Researcher: The target is small ribosomal subunit protein bS6: MTKYEIMFILSTHLTDEEKKESVAKVEDILAKAGAQEISTEIMGERKLAYPIKKKENGYYVLTNFVIDGTKLIDVETKLNITESLLKYMIVKNEK

The starting binder is a nanobody: EVQLVESGGGLVQAGGSLRLSCVASGIDIEDHFMAWYRQPPGNERDWVATILGDVTMYADSVKGRFTVSRDNAKNTLYLQMNSLEPEDTATYYCWDDDDGIWGQGTLVTVSS

Modelled complex:
């Protein structure tokens, strides 16, 4: 089990409830893949590096988790079909 | 074609500082999600820092010591490394996450 972080970006046009649902969806995807120690930090609205779906700002969320690295492909497969996510990046944060 | 060229590596004593540069061509770095990785001798490539628009992220092992930044006029990504430790010895790579492109790397050796 190794420590990872996911930064994911939601549309600022989502309602507060839709943002909560999207965060919960990401956490559920992680949990169902066996992730533990799931902890989410809201970073809030920030400028995007480039427009995504014609949006110049995004709602940034950081989630820490611990998972068996062989399960990340399953996680990424489900994230890639999650329409509320504008972008995500998963990084391994060991040591 | 997209090309990333790192420089600024070298030999430095523990506690010292270095500033790495990554000069990009074929892209505007301000329009890309950019990162630094490092590969210690005989080990896997490890994530160091990411810059996403105006957001920066750091590996726990480098928080407070390393700073990622960019100069858009020079199309250059920087990594300022302070309070270097022998464990920071690695080849440092620039990464363009949007294109999946690595630079050639620049070697940093931190002596005790």
């Amino acid at each position: 089990m190794t420590k990872y972080e996911i930064m994911f970006i939601l549309s600022t046009h989502l309602t507060d409830e839709e943002k909560k649902e999207s965060v919960a969806k990401v956490e559920d995807i992680l949990a169902k893949a066996g992730a533990q120690e799931i902890s989410t930090e809201i970073m809030g609205e920030r400028k995007l590096a480039y427009p995504i779906k014609k949006k110049e700002n995004g709602y940034y969320v950081l989630t820490n988790f611990v998972i068996d690295g062989t399960k990340l492909i399953d996680v990424e497969t489900k994230l890639n079909i999650t329409e509320s996510l504008l972008k995500y990046m998963i990084v391994k944060n060991e040591k | 074609e997209v090309q990333l060229v790192e420089s600024g590596g070298g030999l430095v004593q523990a506690g010292g500082s270095l500033r790495l540069s990554c000069v990009a061509s074929g892209i505007d770095i301000e329009d890309h999600f950019m990162a630094w990785y490092r590969q210690p001798p005989g080990n896997e490539r490890d994530w160091v820092a990411t810059i996403l628009g105006d957001v920066t992220m750091y590996a726990d092992s480098v928080k407070g010591r390393f700073t990622v930044s960019r100069d858009n006029a020079k199309n250059t990504l920087y990594l300022q490394m302070n309070s270097l430790e022998p464990e920071d010895t690695a080849t440092y790579y620039c990464w363009d996450d949007d294109d999946g492109i690595w630079g050639q790397g620049t070697l940093v050796t931190v002596s005790s």

Where do they meet?

Modeller: On the target's strands and adjoining loops. The structures and binding effects here are all computed, not observed, and numbering is sequential along each chain rather than by an antibody scheme.

The target offers a hydrophobic patch of M7, I9, Y60, M89 and V91, bordered by basic K3, R46 and K87. The binder covers it with F33 from CDR1, framework W47, and T50, L52, V55 and M57 from CDR2. Binder D60 and D98 form salt bridges with target K3 and K87, respectively.

Researcher: Taking the best design so far as the incumbent, how does T50L with G53N compare?

Modeller: It ranks worse. Binder T50 rests on target M89, while G53 grazes target K47, L48 and A49. Both replacements add bulk, but the mutant cannot be placed reliably, and neither can be blamed alone.

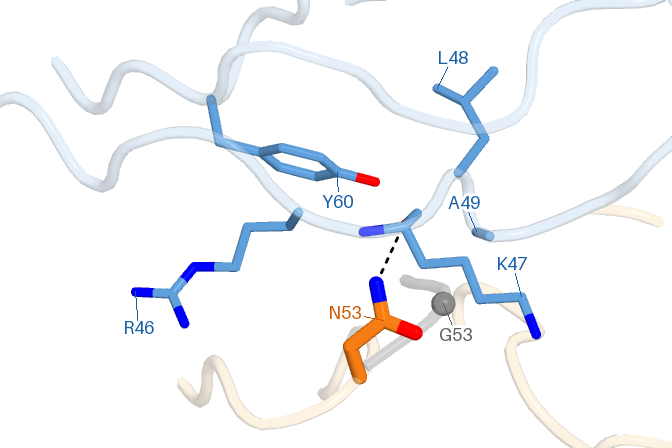
Binder G53N near target R46, K47, L48, A49 and Y60, with the old side chain gray, the new orange and target residues blue. Here and below, any dashes link polar atoms that lie close in one sampled model; some don't hold up in repeat predictions, and the text doesn't count them.

Researcher: What about F33P?

Modeller: That ranks worse. The binder's ring lies against target I9, A49, Y50 and K87. Proline removes it and constrains the backbone, either of which could explain why no dependable complex emerges.

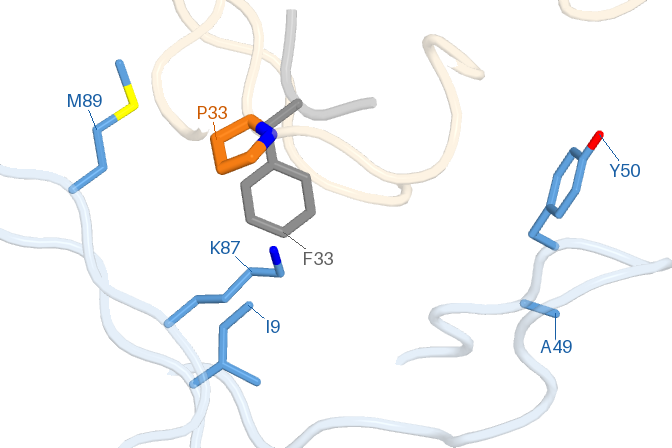
Binder F33P beside target I9, A49, Y50, K87 and M89.

Researcher: And M57I?

Modeller: The ranking is about level, so M57 stays. Isoleucine keeps the contact with target M7 and adds L62. Meanwhile binder F33 loses target I9, and binder E44 loses its salt bridge to target K92, so gains and losses may cancel.

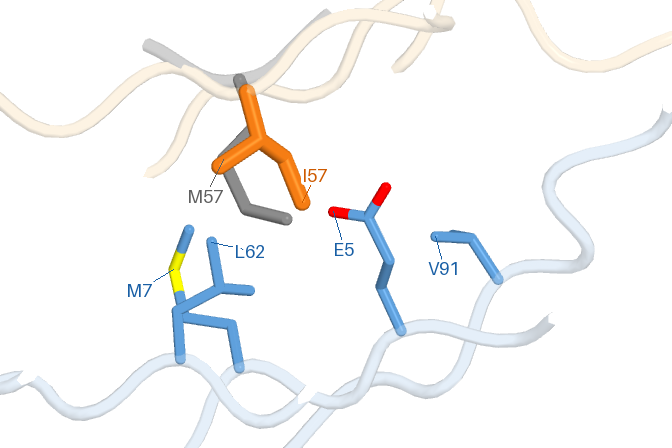
Binder M57I with target E5, M7, L62 and V91.

Researcher: How does D54L fare?

Modeller: It ranks worse. Binder D54 only brushes target R46 and K47, but an acid plausibly suits that basic edge better than leucine does. The mutant's placement is too uncertain to confirm this.

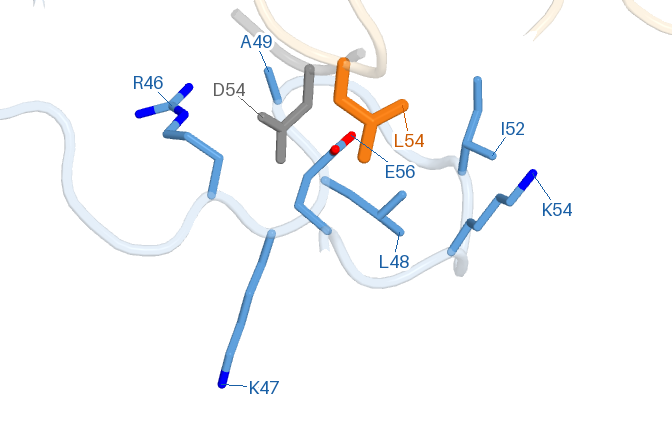
Binder D54L near target R46, K47, L48 and A49.

Researcher: What does F33L do?

Modeller: This mutant ranks far worse, with no trustworthy binding arrangement. Leucine is still hydrophobic, which suggests that the surface around target I9, Y50 and K87 favors phenylalanine's size or flat shape.

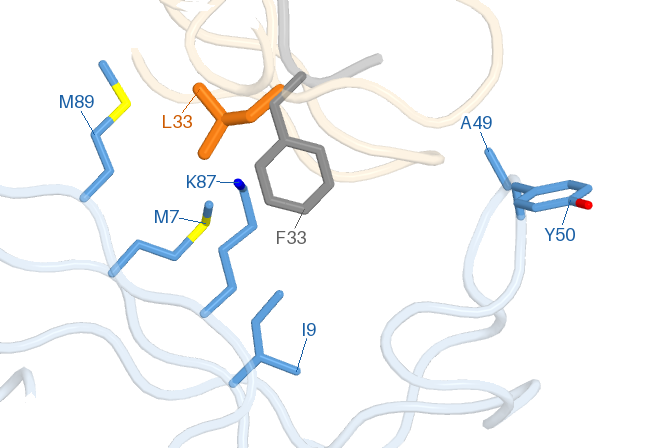
Binder F33L among target M7, I9, Y50, K87 and M89.

Researcher: And G53Q?

Modeller: It ranks better and becomes the incumbent. Where glycine hardly reaches the target, glutamine lies against target L48 and Y60, apparently filling unused space. Binder F33 also gains target M7 and Y88, and binder D31 adds a backbone hydrogen bond to target K87.

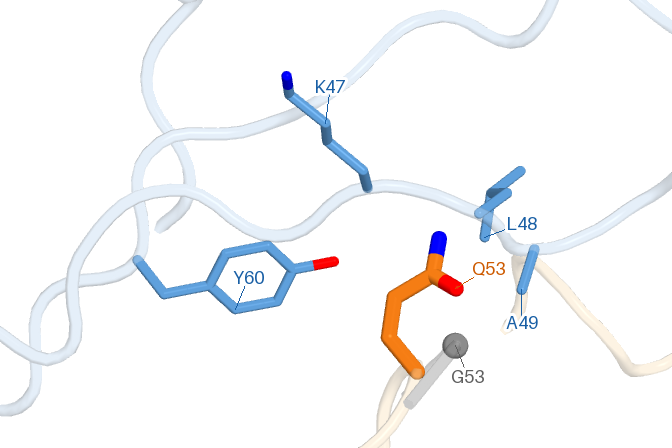
Binder G53Q beside target K47, L48, A49 and Y60.

Researcher: What about V55I with D97R?

Modeller: The pair ranks far worse. In the incumbent, V55 contacts target M7, R46 and Y60, and D97 in CDR3 contacts target M89. Arginine might be repelled by target K87, but the mutant has no reliable placement, and the two effects cannot be separated.

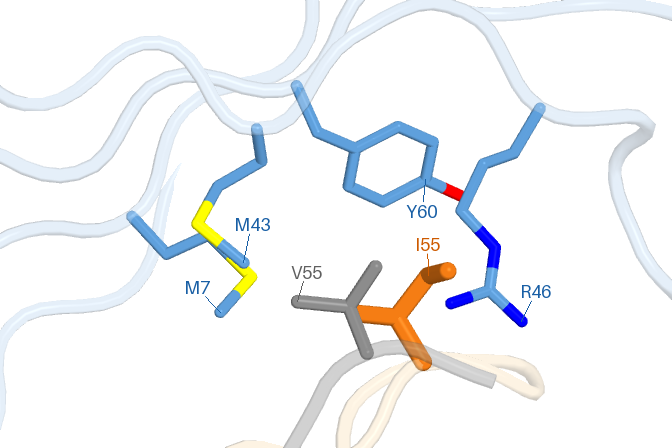
Binder V55I with target M7, M43, R46 and Y60.

Researcher: And L52V with D97N?

Modeller: That ranks far better, and both replacements are carried forward. The smaller V52 keeps target Y60 but gives up I9. Binder N97 retains target M89 and adds a hydrogen bond to the backbone of target Y88. Binder D54 settles against target R46, while binder V55 loosens its contacts.

Unlike aspartate, asparagine's side chain can donate a hydrogen bond, which may suit exposed strand backbone. Still, the credit belongs to the pair.

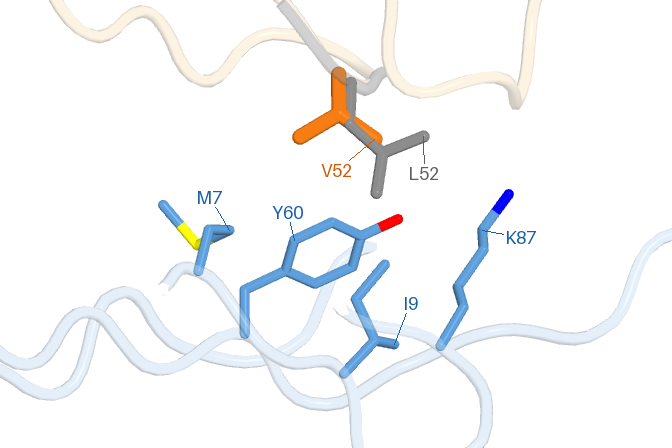
Binder L52V near target M7, I9, Y60 and K87.

Researcher: How does F33D with Y58H compare?

Modeller: It ranks far worse, and the binder shifts. D33 makes a hydrogen bond to target Y50 and a salt bridge to K87, but abandons the ring's contacts with target M7, I9 and Y88. Binder position 58 is marginal with either residue. The likely cost is lost hydrophobic coverage, though that is not isolated.

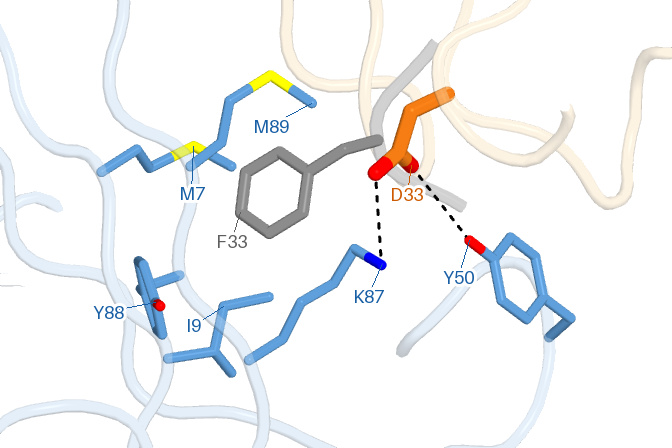
Binder F33D among target M7, I9, Y50, K87, Y88 and M89.

Researcher: What happens with F33Y?

Modeller: It ranks far worse and yields no convincing complex. The incumbent's F33 nestles among target M7, I9, K87, Y88 and M89. Tyrosine adds only a hydroxyl, so this spot may lack the room or the polar partner for it.

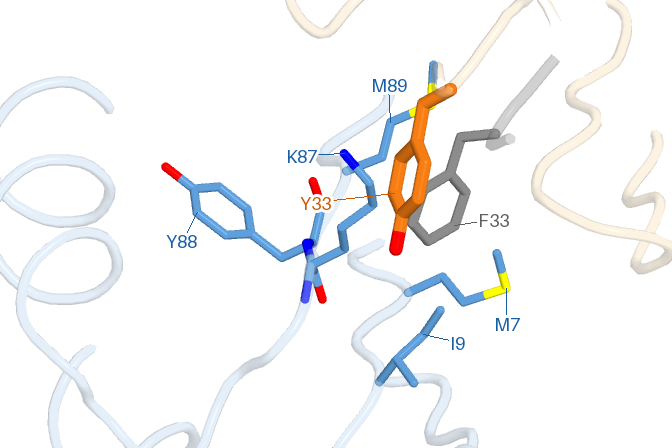
Binder F33Y among target M7, I9, K87, Y88 and M89.

Researcher: And E30Y?

Modeller: The mutant ranks about the same, so E30 remains. Glutamate skims target Y50, whereas tyrosine lies against target L48 and K55. Binder D28 gains a salt bridge to that lysine, but binder N97 loses its bond to target Y88, perhaps offsetting the added contacts.

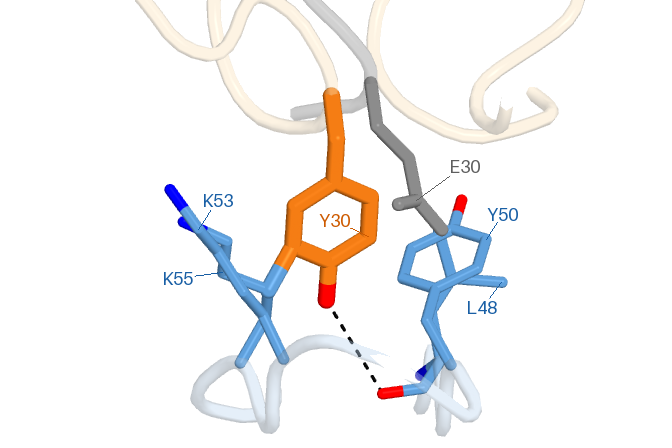
Binder E30Y near target L48, Y50, K53 and K55.

Researcher: What about H32N with N97D?

Modeller: Together they rank far worse. Binder position 32 loses its faint contact with target K87. D97 keeps target M89 and trades the Y88 backbone bond for a salt bridge to target K87. The binder shifts, and its D31 loses the backbone bond to that lysine. This fits a preference for asparagine at 97, although H32N may contribute.

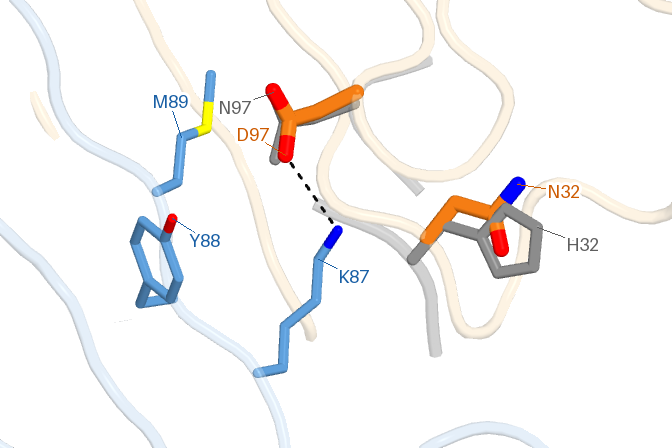
Binder N97D and H32N with target K87, Y88 and M89.

Researcher: And T50L with N97L?

Modeller: This ranks far worse, without a credible placement. Binder T50 and N97 both touch target M89, so two leucines might crowd it, and leucine's side chain cannot hydrogen-bond to target Y88. Both mutants containing T50L lose ground, but neither tests it alone.

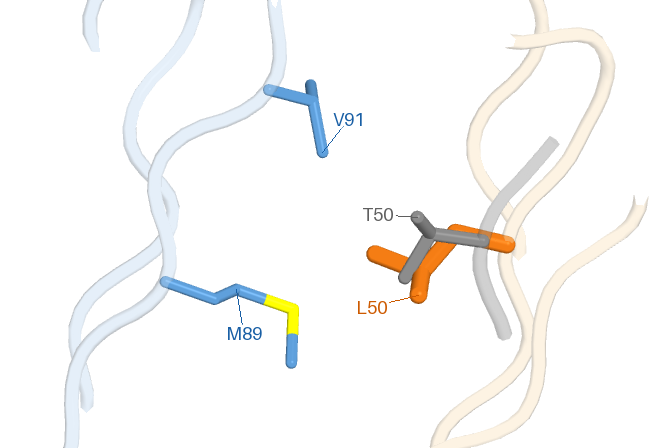
Binder T50L beside target M89 and V91.

Researcher: How does D31E with F33I fare?

Modeller: It ranks worse. Binder E31 keeps the backbone bond to target K87 and gains target Y50, but loses aspartate's salt bridge to target K55. Binder I33 keeps the ring's partners except target I9. Farther off, binder D60 loses its bonds to target K3 and N93, so the cost may be spread across the interface.

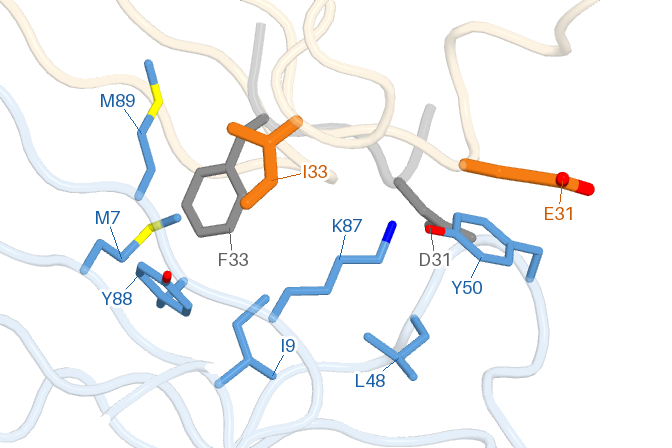
Binder F33I and D31E with target M7, I9, Y50, K87 and M89.

Researcher: What about D54Q with D98M?

Modeller: That mutant ranks far worse. In the incumbent, D54 forms a salt bridge with target R46, and D98 with target K87. Removing both charges plausibly takes away two anchors, but the resulting complex is too uncertain to say which matters more.

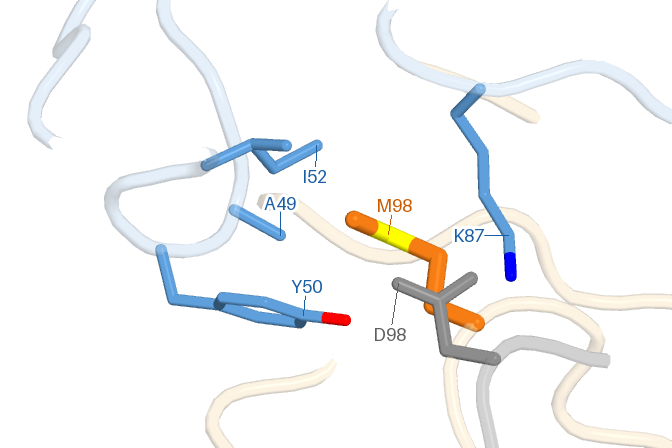
Binder D98M near target A49, Y50, I52 and K87.

Researcher: And V55E?

Modeller: It ranks far worse. Valine only grazes the target here, while glutamate lies against target M7, M43 and R46 and forms a salt bridge with the arginine. However, binder D54 loses its own bridge to that residue. The new acid seems to displace its neighbor while bringing charge onto hydrophobic methionines.

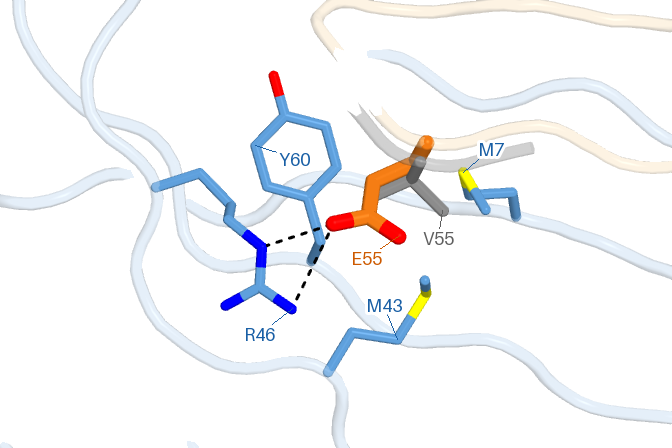
Binder V55E with target M7, M43, R46 and Y60.

Researcher: What does Q53I with N97I give?

Modeller: A far worse ranking. Binder position 53 moves from target Y60 to K47 and L48. Binder I97 keeps target M89 but loses the Y88 backbone bond, and binder D31 loses its bond to target K87. Hydrophobic contact apparently cannot replace what one or both amides provide.

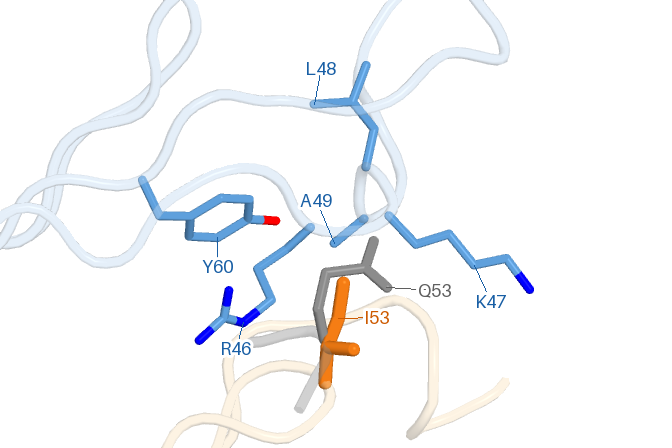
Binder Q53I beside target R46, K47, L48, A49 and Y60.

Researcher: And V55I alone?

Modeller: It ranks better and becomes the incumbent. One extra carbon turns valine's glancing contacts with target M7, M43, R46 and Y60 into close packing, without glutamate's charge. Binder D31 also gains target L48 and a hydrogen bond to the backbone of target A49. This points to D97R as the problem in the earlier pairing, though the surrounding sequence differs.

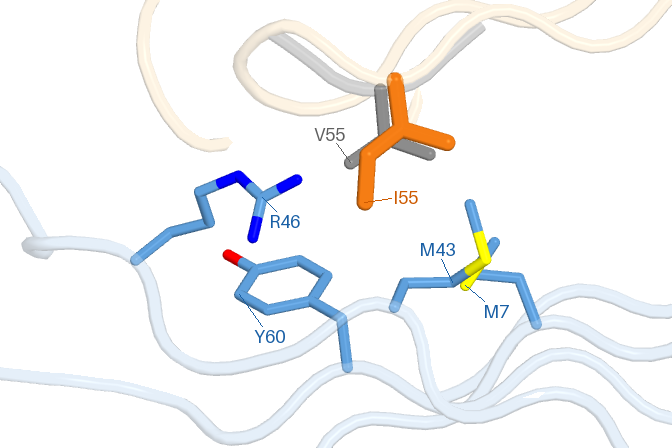
Binder V55I with target M7, M43, R46 and Y60.

Researcher: Which design is best overall?

Modeller: This incumbent, carrying L52V, G53Q, V55I and D97N. It ranks far better than the start, and its interface is confidently predicted. Its sequence is: EVQLVESGGGLVQAGGSLRLSCVASGIDIEDHFMAWYRQPPGNERDWVATIVQDITMYADSVKGRFTVSRDNAKNTLYLQMNSLEPEDTATYYCWDNDDGIWGQGTLVTVSS

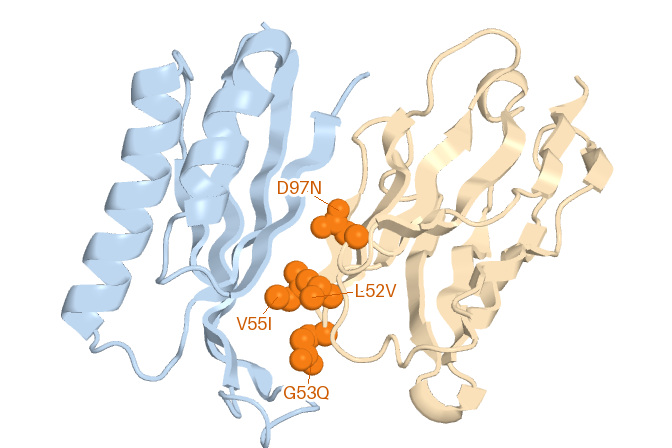
The whole final complex, with the target pale blue, the binder pale orange and side chains that differ from the start as orange spheres.

Researcher: So what does this target want from a binder?

Modeller: The predictions favor a closely fitted hydrophobic center. Binder F33 covers target M7, I9, K87, Y88 and M89, and binder I55 fills in beside target M43 and Y60. Binder W47, T50, V52 and M57 extend that coverage.

Around it, they favor amides and acids. In the final model, binder Q53 hydrogen-bonds to target Y60 and the K47 backbone, and binder N97 to the target's Y88 backbone. Binder D54, D60 and D98 pair with target R46, K3 and K87, respectively. Single replacements support F33, Q53, D54 and I55, whereas the case for T50, V52, N97 and D98 rests on paired ones.

They disfavor replacing F33, even with leucine or tyrosine, putting an acid at binder position 55, and trading those surrounding amides and acids for hydrophobic side chains.